Target, molybdopterin-guanine dinucleotide biosynthesis protein B from Robertmurraya: MAMVKPLLVQVVGFQNSGKTTFVKKLLQVLSKLNVRVATIKHHGHGGKPDIVEKKDSSEHIHSGAFAALVEGEGRLLLQVEKDEWHLQEKIDMLSSMSPDIIVIEGHKEATYQKIVLLRNEADFEALNSLENICAFVCREPLDVNTNVPIWDEDSTLNWLVQYINKKRNDRNCKE

Starting design, a 77-residue minibinder: SPNVVDPALLERFKKVVREIERELEKSKKSPKYKDFRDQFYDIRDVARQPIKKNKGLNVRALIRLMEDLLEEIIADQ

Structure prediction before any mutation:
Amino acid sequence: MAMVKPLLVQVVGFQNSGKTTFVKKLLQVLSKLNVRVATIKHHGHGGKPDIVEKKDSSEHIHSGAFAALVEGEGRLLLQVEKDEWHLQEKIDMLSSMSPDIIVIEGHKEATYQKIVLLRNEADFEALNSLENICAFVCREPLDVNTNVPIWDEDSTLNWLVQYINKKRNDRNCKE
Amino acid sequence: SPNVVDPALLERFKKVVREIERELEKSKKSPKYKDFRDQFYDIRDVARQPIKKNKGLNVRALIRLMEDLLEEIIADQ
């Protein structure tokens, strides 16, 4: 049985650039198209991610387990403590569940194809050197010199959905 | 060479980083503290990102982003 690798797409930008809203809208559209989407989000530098405590798994971690898995009614919660997480490890973990696509919110250090959200021209000047930029998103017109499209949010979302759907169909046809 | 960074620009960047660290310490009680801190780290970390060989790191842009953040922090005080 042949395994199809998931498509990887990053959505990056500085804090308050609208990344979370853009990813949320993308997920809503892809779900309606029956695209199986997994996500990775880098929780900034503010410490560990906030979680709503589910006492079973959190109690095991607090008692010394490095990983705890709780499942019920088809919902799985996995909590893992590790000193450092590399992006590839997260991708490999989610890939084992055979998603069509993994959408990565953040991880500017990675070089996967990406959408870059801009608040203003200063963001463009700081981020235009990142690798594999498919498009920039900005609410305001920018007077900058680039061969990469700069679109509004909705135009970029529509383009990205069509791109993802095309790539999914191409990958599935090669099984 | 493509990896030569103007020492004067590097020193300006380090200086504005130290200034923000000092002003953040004064702002720990602000409701905006976590947002300011996250923005600071987000900008700082771009200096360590892999970039295209042909474009290089834009230190002037990073300084401008940091100076704008510094102004917001001070204005909140």

The site combines target loops bearing F14, Q15, N16, H45, K108 and E109 with a helical stretch bearing A122, E125 and A126. The binder lays its second helix along the loops and its third against the helical stretch, and both touch the target's F14. All structures and effects on binding here are a prediction model's estimates, presumably reasonable but not measured.

The first variant pairs the binder swaps D38L and A61L, and comes out behind in the prediction. D38 only grazes the target, while A61 rests against the target's E125 and A126. With both leucines, the binder cannot be placed reliably. Leucine may be too bulky at 61, but the two effects cannot be separated. The starting design remains the parent sequence, on which the next swap is made.

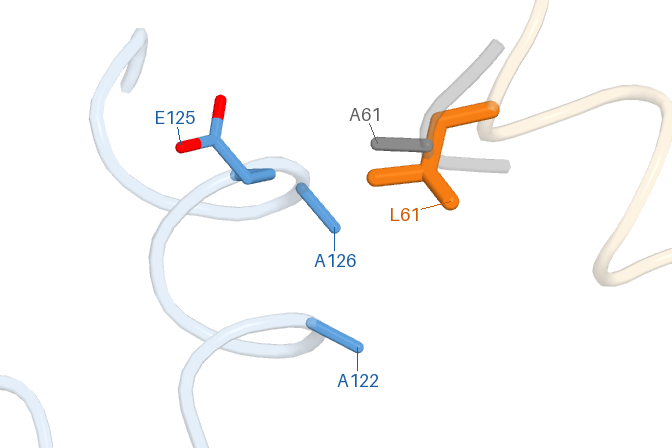
A61L beside the target's A122, E125 and A126, with the old side chain gray, the new one orange and target residues blue. Only one of the repeated predictions is pictured each time, with dashes for its possible hydrogen bonds; some don't hold up in repeat predictions, and the text doesn't count them.

With Q49I, the modelled interface improves. Glutamine lies against the target's E109; isoleucine touches K108 as well, plausibly by covering the hydrocarbon stems of these charged residues. The binder's V46 also reaches the target's K108 and L127, although its R64 loses a salt bridge to the target's E125. Q49I joins the parent sequence.

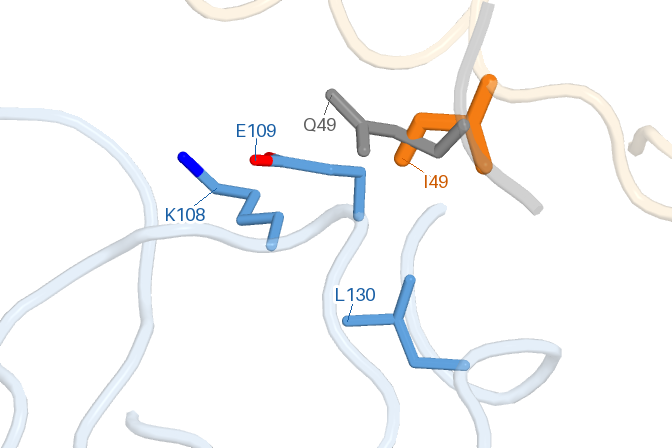
Q49I with the target's K108, E109 and L130.

Predicted affinity is far lower with D42M. The aspartate sits against the target's F14, hydrogen-bonds to the backbone of Q15 and forms a salt bridge with K108. Methionine has no carboxylate to reproduce these polar links, which probably explains why no convincing complex emerges. The swap is dropped.

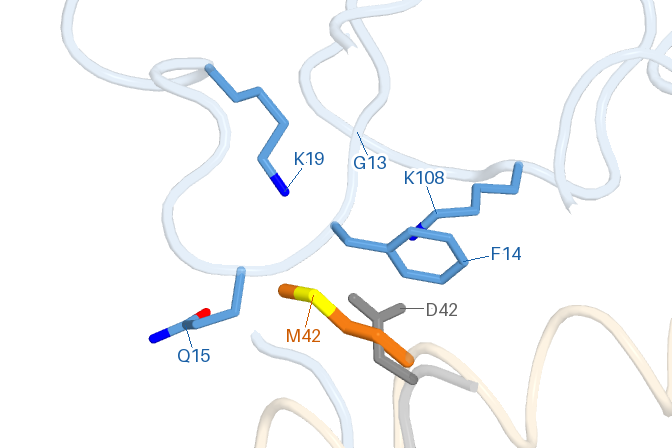
D42M among the target's G13, F14, Q15, K19 and K108.

D38Y leaves the prediction about level. Where aspartate brushes the target's Q15 and H45, tyrosine settles against Q15 and G46. A few contacts appear elsewhere, while the binder's V46 loses the target's L127. The added contact brings no clear benefit, and the parent sequence keeps D38.

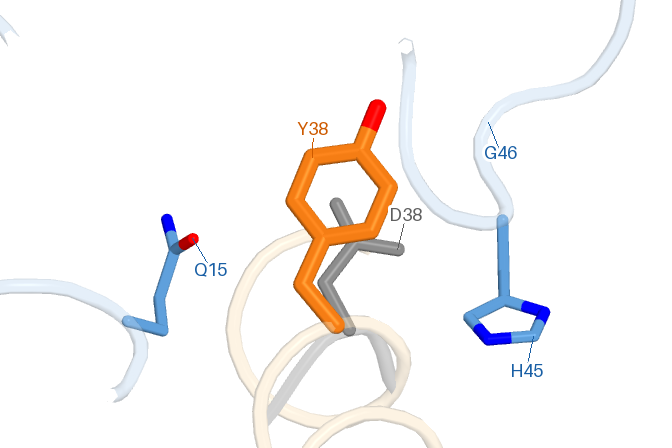
D38Y near the target's Q15, H45 and G46.

A variant carrying D42Y and K53N falls far behind in the prediction and is set aside. The binder's K53 has no consistent partner at this stage, whereas D42 holds the target's Q15 backbone and K108. The variant's placement is uncertain. Loss of the carboxylate is the likelier cause, given D42M, though K53N may contribute.

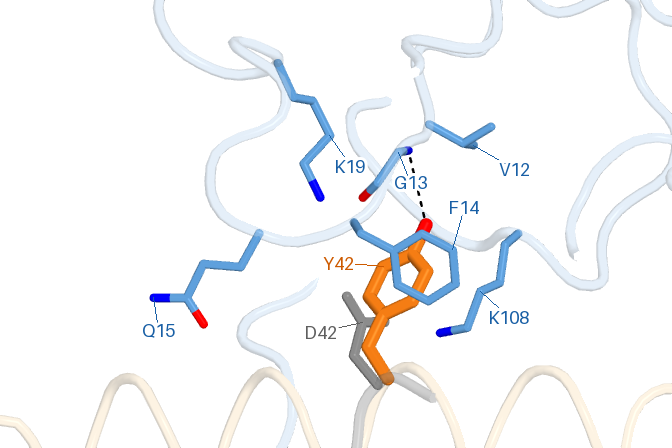
D42Y amid the target's V12, G13, F14, Q15, K19 and K108.

Combining Q39N with D42V makes the modelled interface deteriorate sharply. Asparagine shortens a side chain that lies on the target's Q15, and valine cannot make aspartate's hydrogen bond or salt bridge. Again no dependable binding arrangement is found. This fits a need for aspartate at 42 without clearing Q39N, and neither swap is kept.

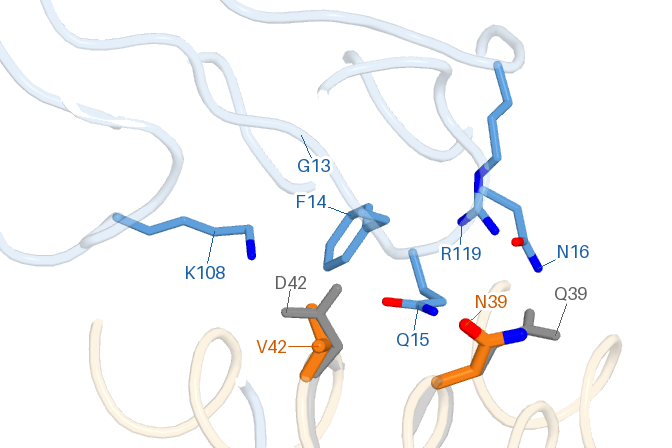
D42V and Q39N, overlaid on the earlier design's pose, with the target's G13, F14, Q15, N16, K108 and R119.

D45T lowers predicted affinity. The binder's aspartate hydrogen-bonds to the target's H45, while threonine finds no lasting contact. Its shorter, branched side chain may be unable to bring an acceptor to the histidine ring. D45 stays.

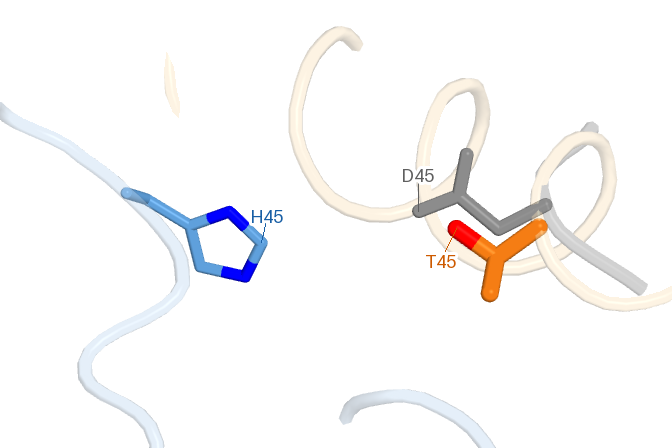
The binder's D45T beside the target's H45.

Together, Y41L and L57R come out ahead in the prediction. Leucine at 41 lies against the target's H45, as tyrosine does. At 57, a leucine with no regular partner gives way to an arginine that forms a salt bridge with the target's E125. The binder's I49 also gains the target's L130, amid other shifts. The charge pair is an attractive explanation, but neither swap is tested alone. Both enter the parent sequence.

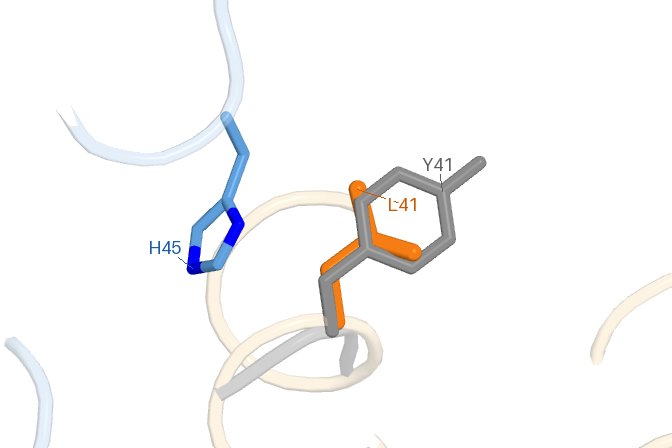
Y41L against the target's H45.

The modelled interface deteriorates with R48E. Neither side chain holds a steady target contact in this comparison, so direct contacts do not explain the result. Elsewhere, gains are mixed with losses, including those of the binder's K53 with the target's S129 and E131. An extra negative charge may be unwelcome near the target's acidic residues. R48 is retained.

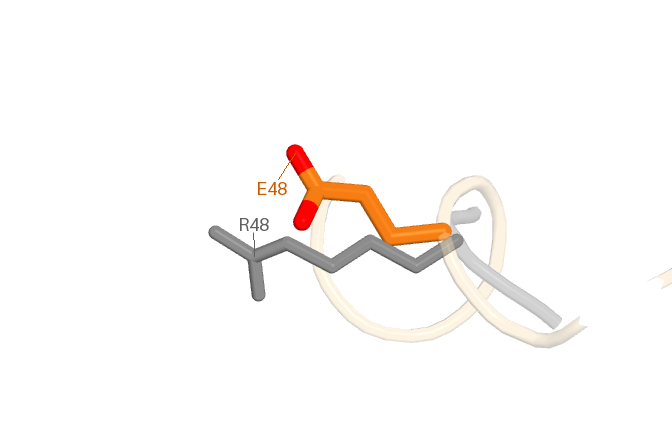
R48E on the binder, with no target residue close enough to be drawn.

V46W gives much higher predicted affinity. Valine touches the target's F14 and K108; tryptophan keeps both and extends to V12, G13, L127 and L130. Its broad indole ring appears to fill a largely nonpolar hollow that valine only begins to cover. Neighbors engage further too: the binder's D42 lies against the target's Q15, and its D45 hydrogen-bonds to the target's H45 and touches K108. The parent sequence takes up W46.

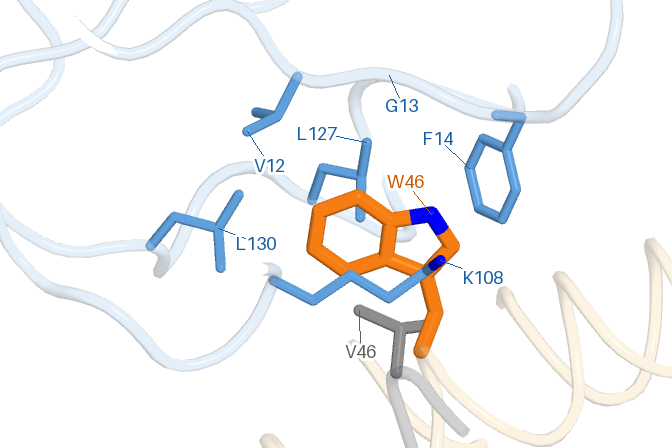
V46W among the target's V12, G13, F14, K108, L127 and L130.

Predicted affinity is essentially unchanged by I49V. Valine keeps the target's K108 and E109 but no longer reaches L130, while the binder's W46 gains a hydrogen bond to the backbone of the target's G13. A smaller branched, nonpolar residue seems adequate here, but I49 stays in place.

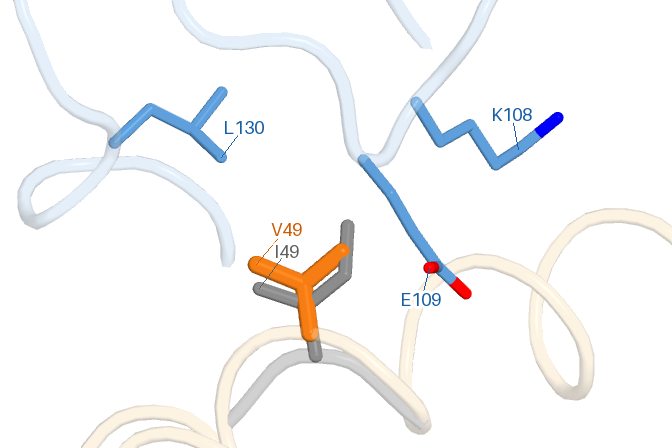
I49V with the target's K108, E109 and L130.

I49K comes out far behind in the prediction. Of isoleucine's target partners, lysine retains only E109, with no salt bridge, and the binder's W46 loses the target's V12. A flexible positive side chain beside the target's K108 may be repelled and unsettle the neighboring packing. The swap is discarded.

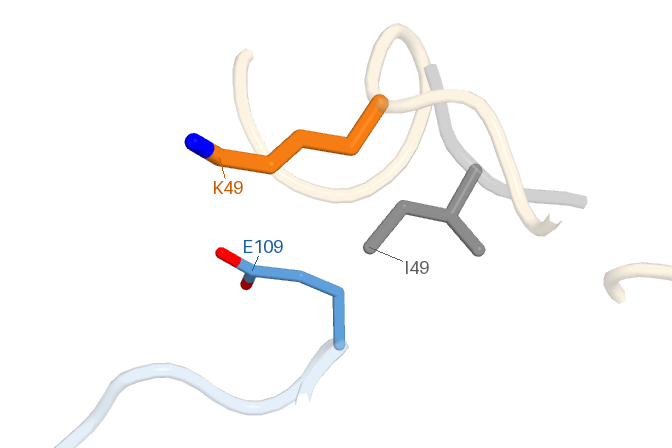
I49K by the target's E109, with the old binder superimposed on the new pose.

With W46D and L62N, the modelled interface deteriorates severely. Aspartate forms a salt bridge with the target's K108 and still touches F14, but gives up V12, G13, L127 and L130. Asparagine at 62 only skims the target's F14 and A126, where leucine fits closely. The new charge pair apparently cannot repay the lost nonpolar contact, though each swap's share is unknown. Neither is carried forward.

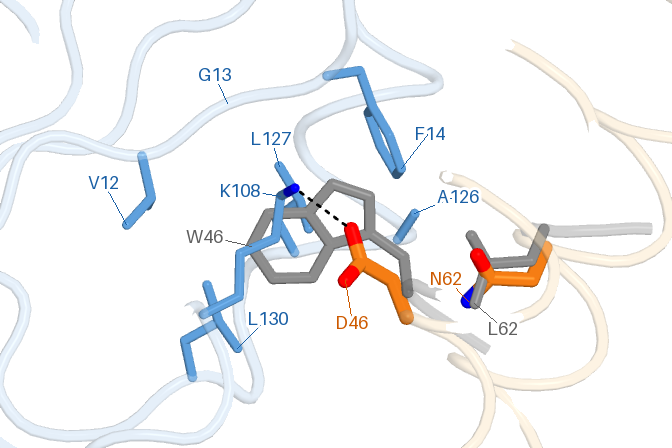
W46D and L62N with the target's V12, G13, F14, K108, A126, L127 and L130.

The pair L41S and I49L yields much lower predicted affinity. Serine scarcely reaches the target's H45, and leucine at 49 keeps the target's K108 and E109 but misses L130. The binder's N58 also loses hydrogen bonds to the target backbone at E125 and A126. Since I49V gives up L130 without evident cost, the small serine or leucine's different branching seems a likelier cause. The parent sequence is unchanged.

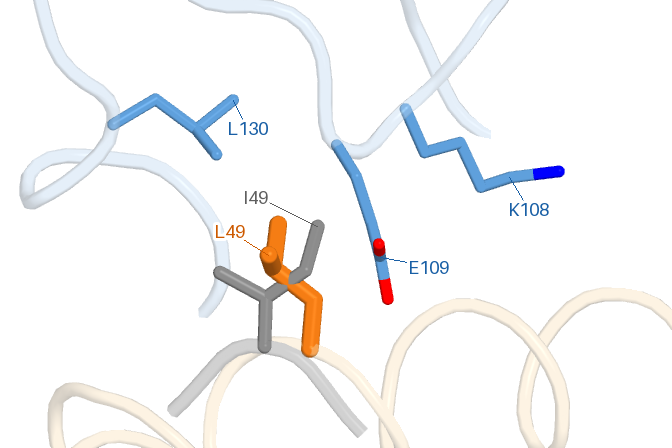
I49L beside the target's K108, E109 and L130.

W46I leaves the variant far behind in the prediction. Isoleucine touches the target's F14, K108 and L130 but not V12, G13 or L127, and the contacts that the binder's D42 and D45 gain alongside tryptophan disappear. Nonpolar character alone seems insufficient without the ring's size and shape. W46 remains.

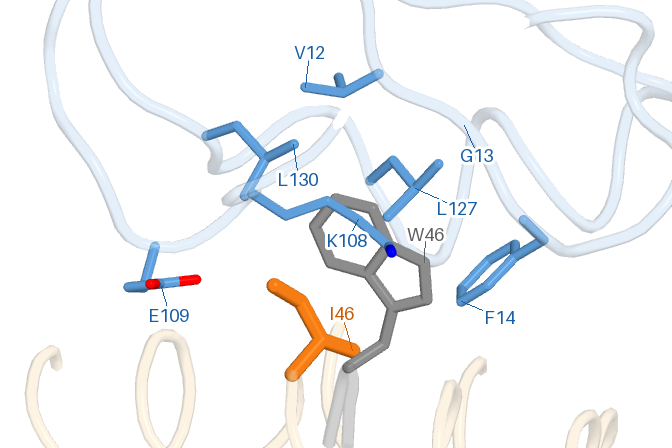
W46I among the target's V12, G13, F14, K108, E109, L127 and L130.

The best design carries Y41L, V46W, Q49I and L57R, has a confidently modelled interface, and stands far ahead of the start in the prediction: SPNVVDPALLERFKKVVREIERELEKSKKSPKYKDFRDQFLDIRDWARIPIKKNKGRNVRALIRLMEDLLEEIIADQ

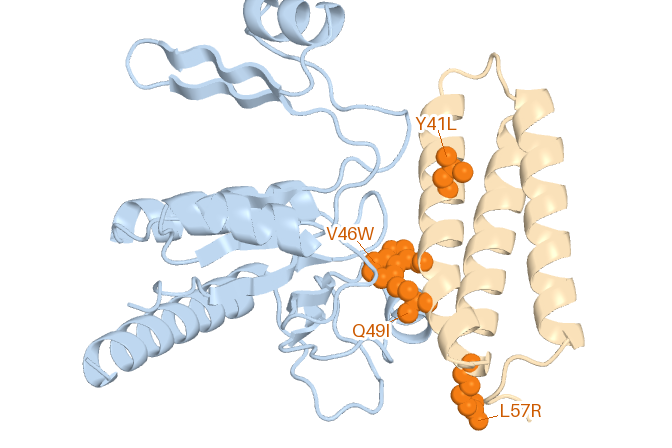
The whole final complex, with the target pale blue, the binder pale orange and side chains that differ from the start as orange spheres.

Against this target, the predictions favor a second helix with two anchors a turn apart. One is aspartate at 42, pairing with the target's K108 and Q15 backbone. The other is tryptophan at 46, spanning the target's V12, G13, F14, K108, L127 and L130. Around them, they favor isoleucine or valine at binder position 49, aspartate at 45 for the target's H45, and arginine over glutamate at 48, which in the final model forms a salt bridge with the target's E109.

The evidence is less direct elsewhere. The binder's I43, L62 and L65 provide nonpolar cover for the target's F14. Its L41 and R57 are favored only as a pair, and the R57 salt bridge is not among the final contacts. The predictions argue against replacing D42, shrinking W46 or putting lysine at 49, and, from paired swaps only, suggest caution with bulk at 61 and small polar residues at 41 or 62.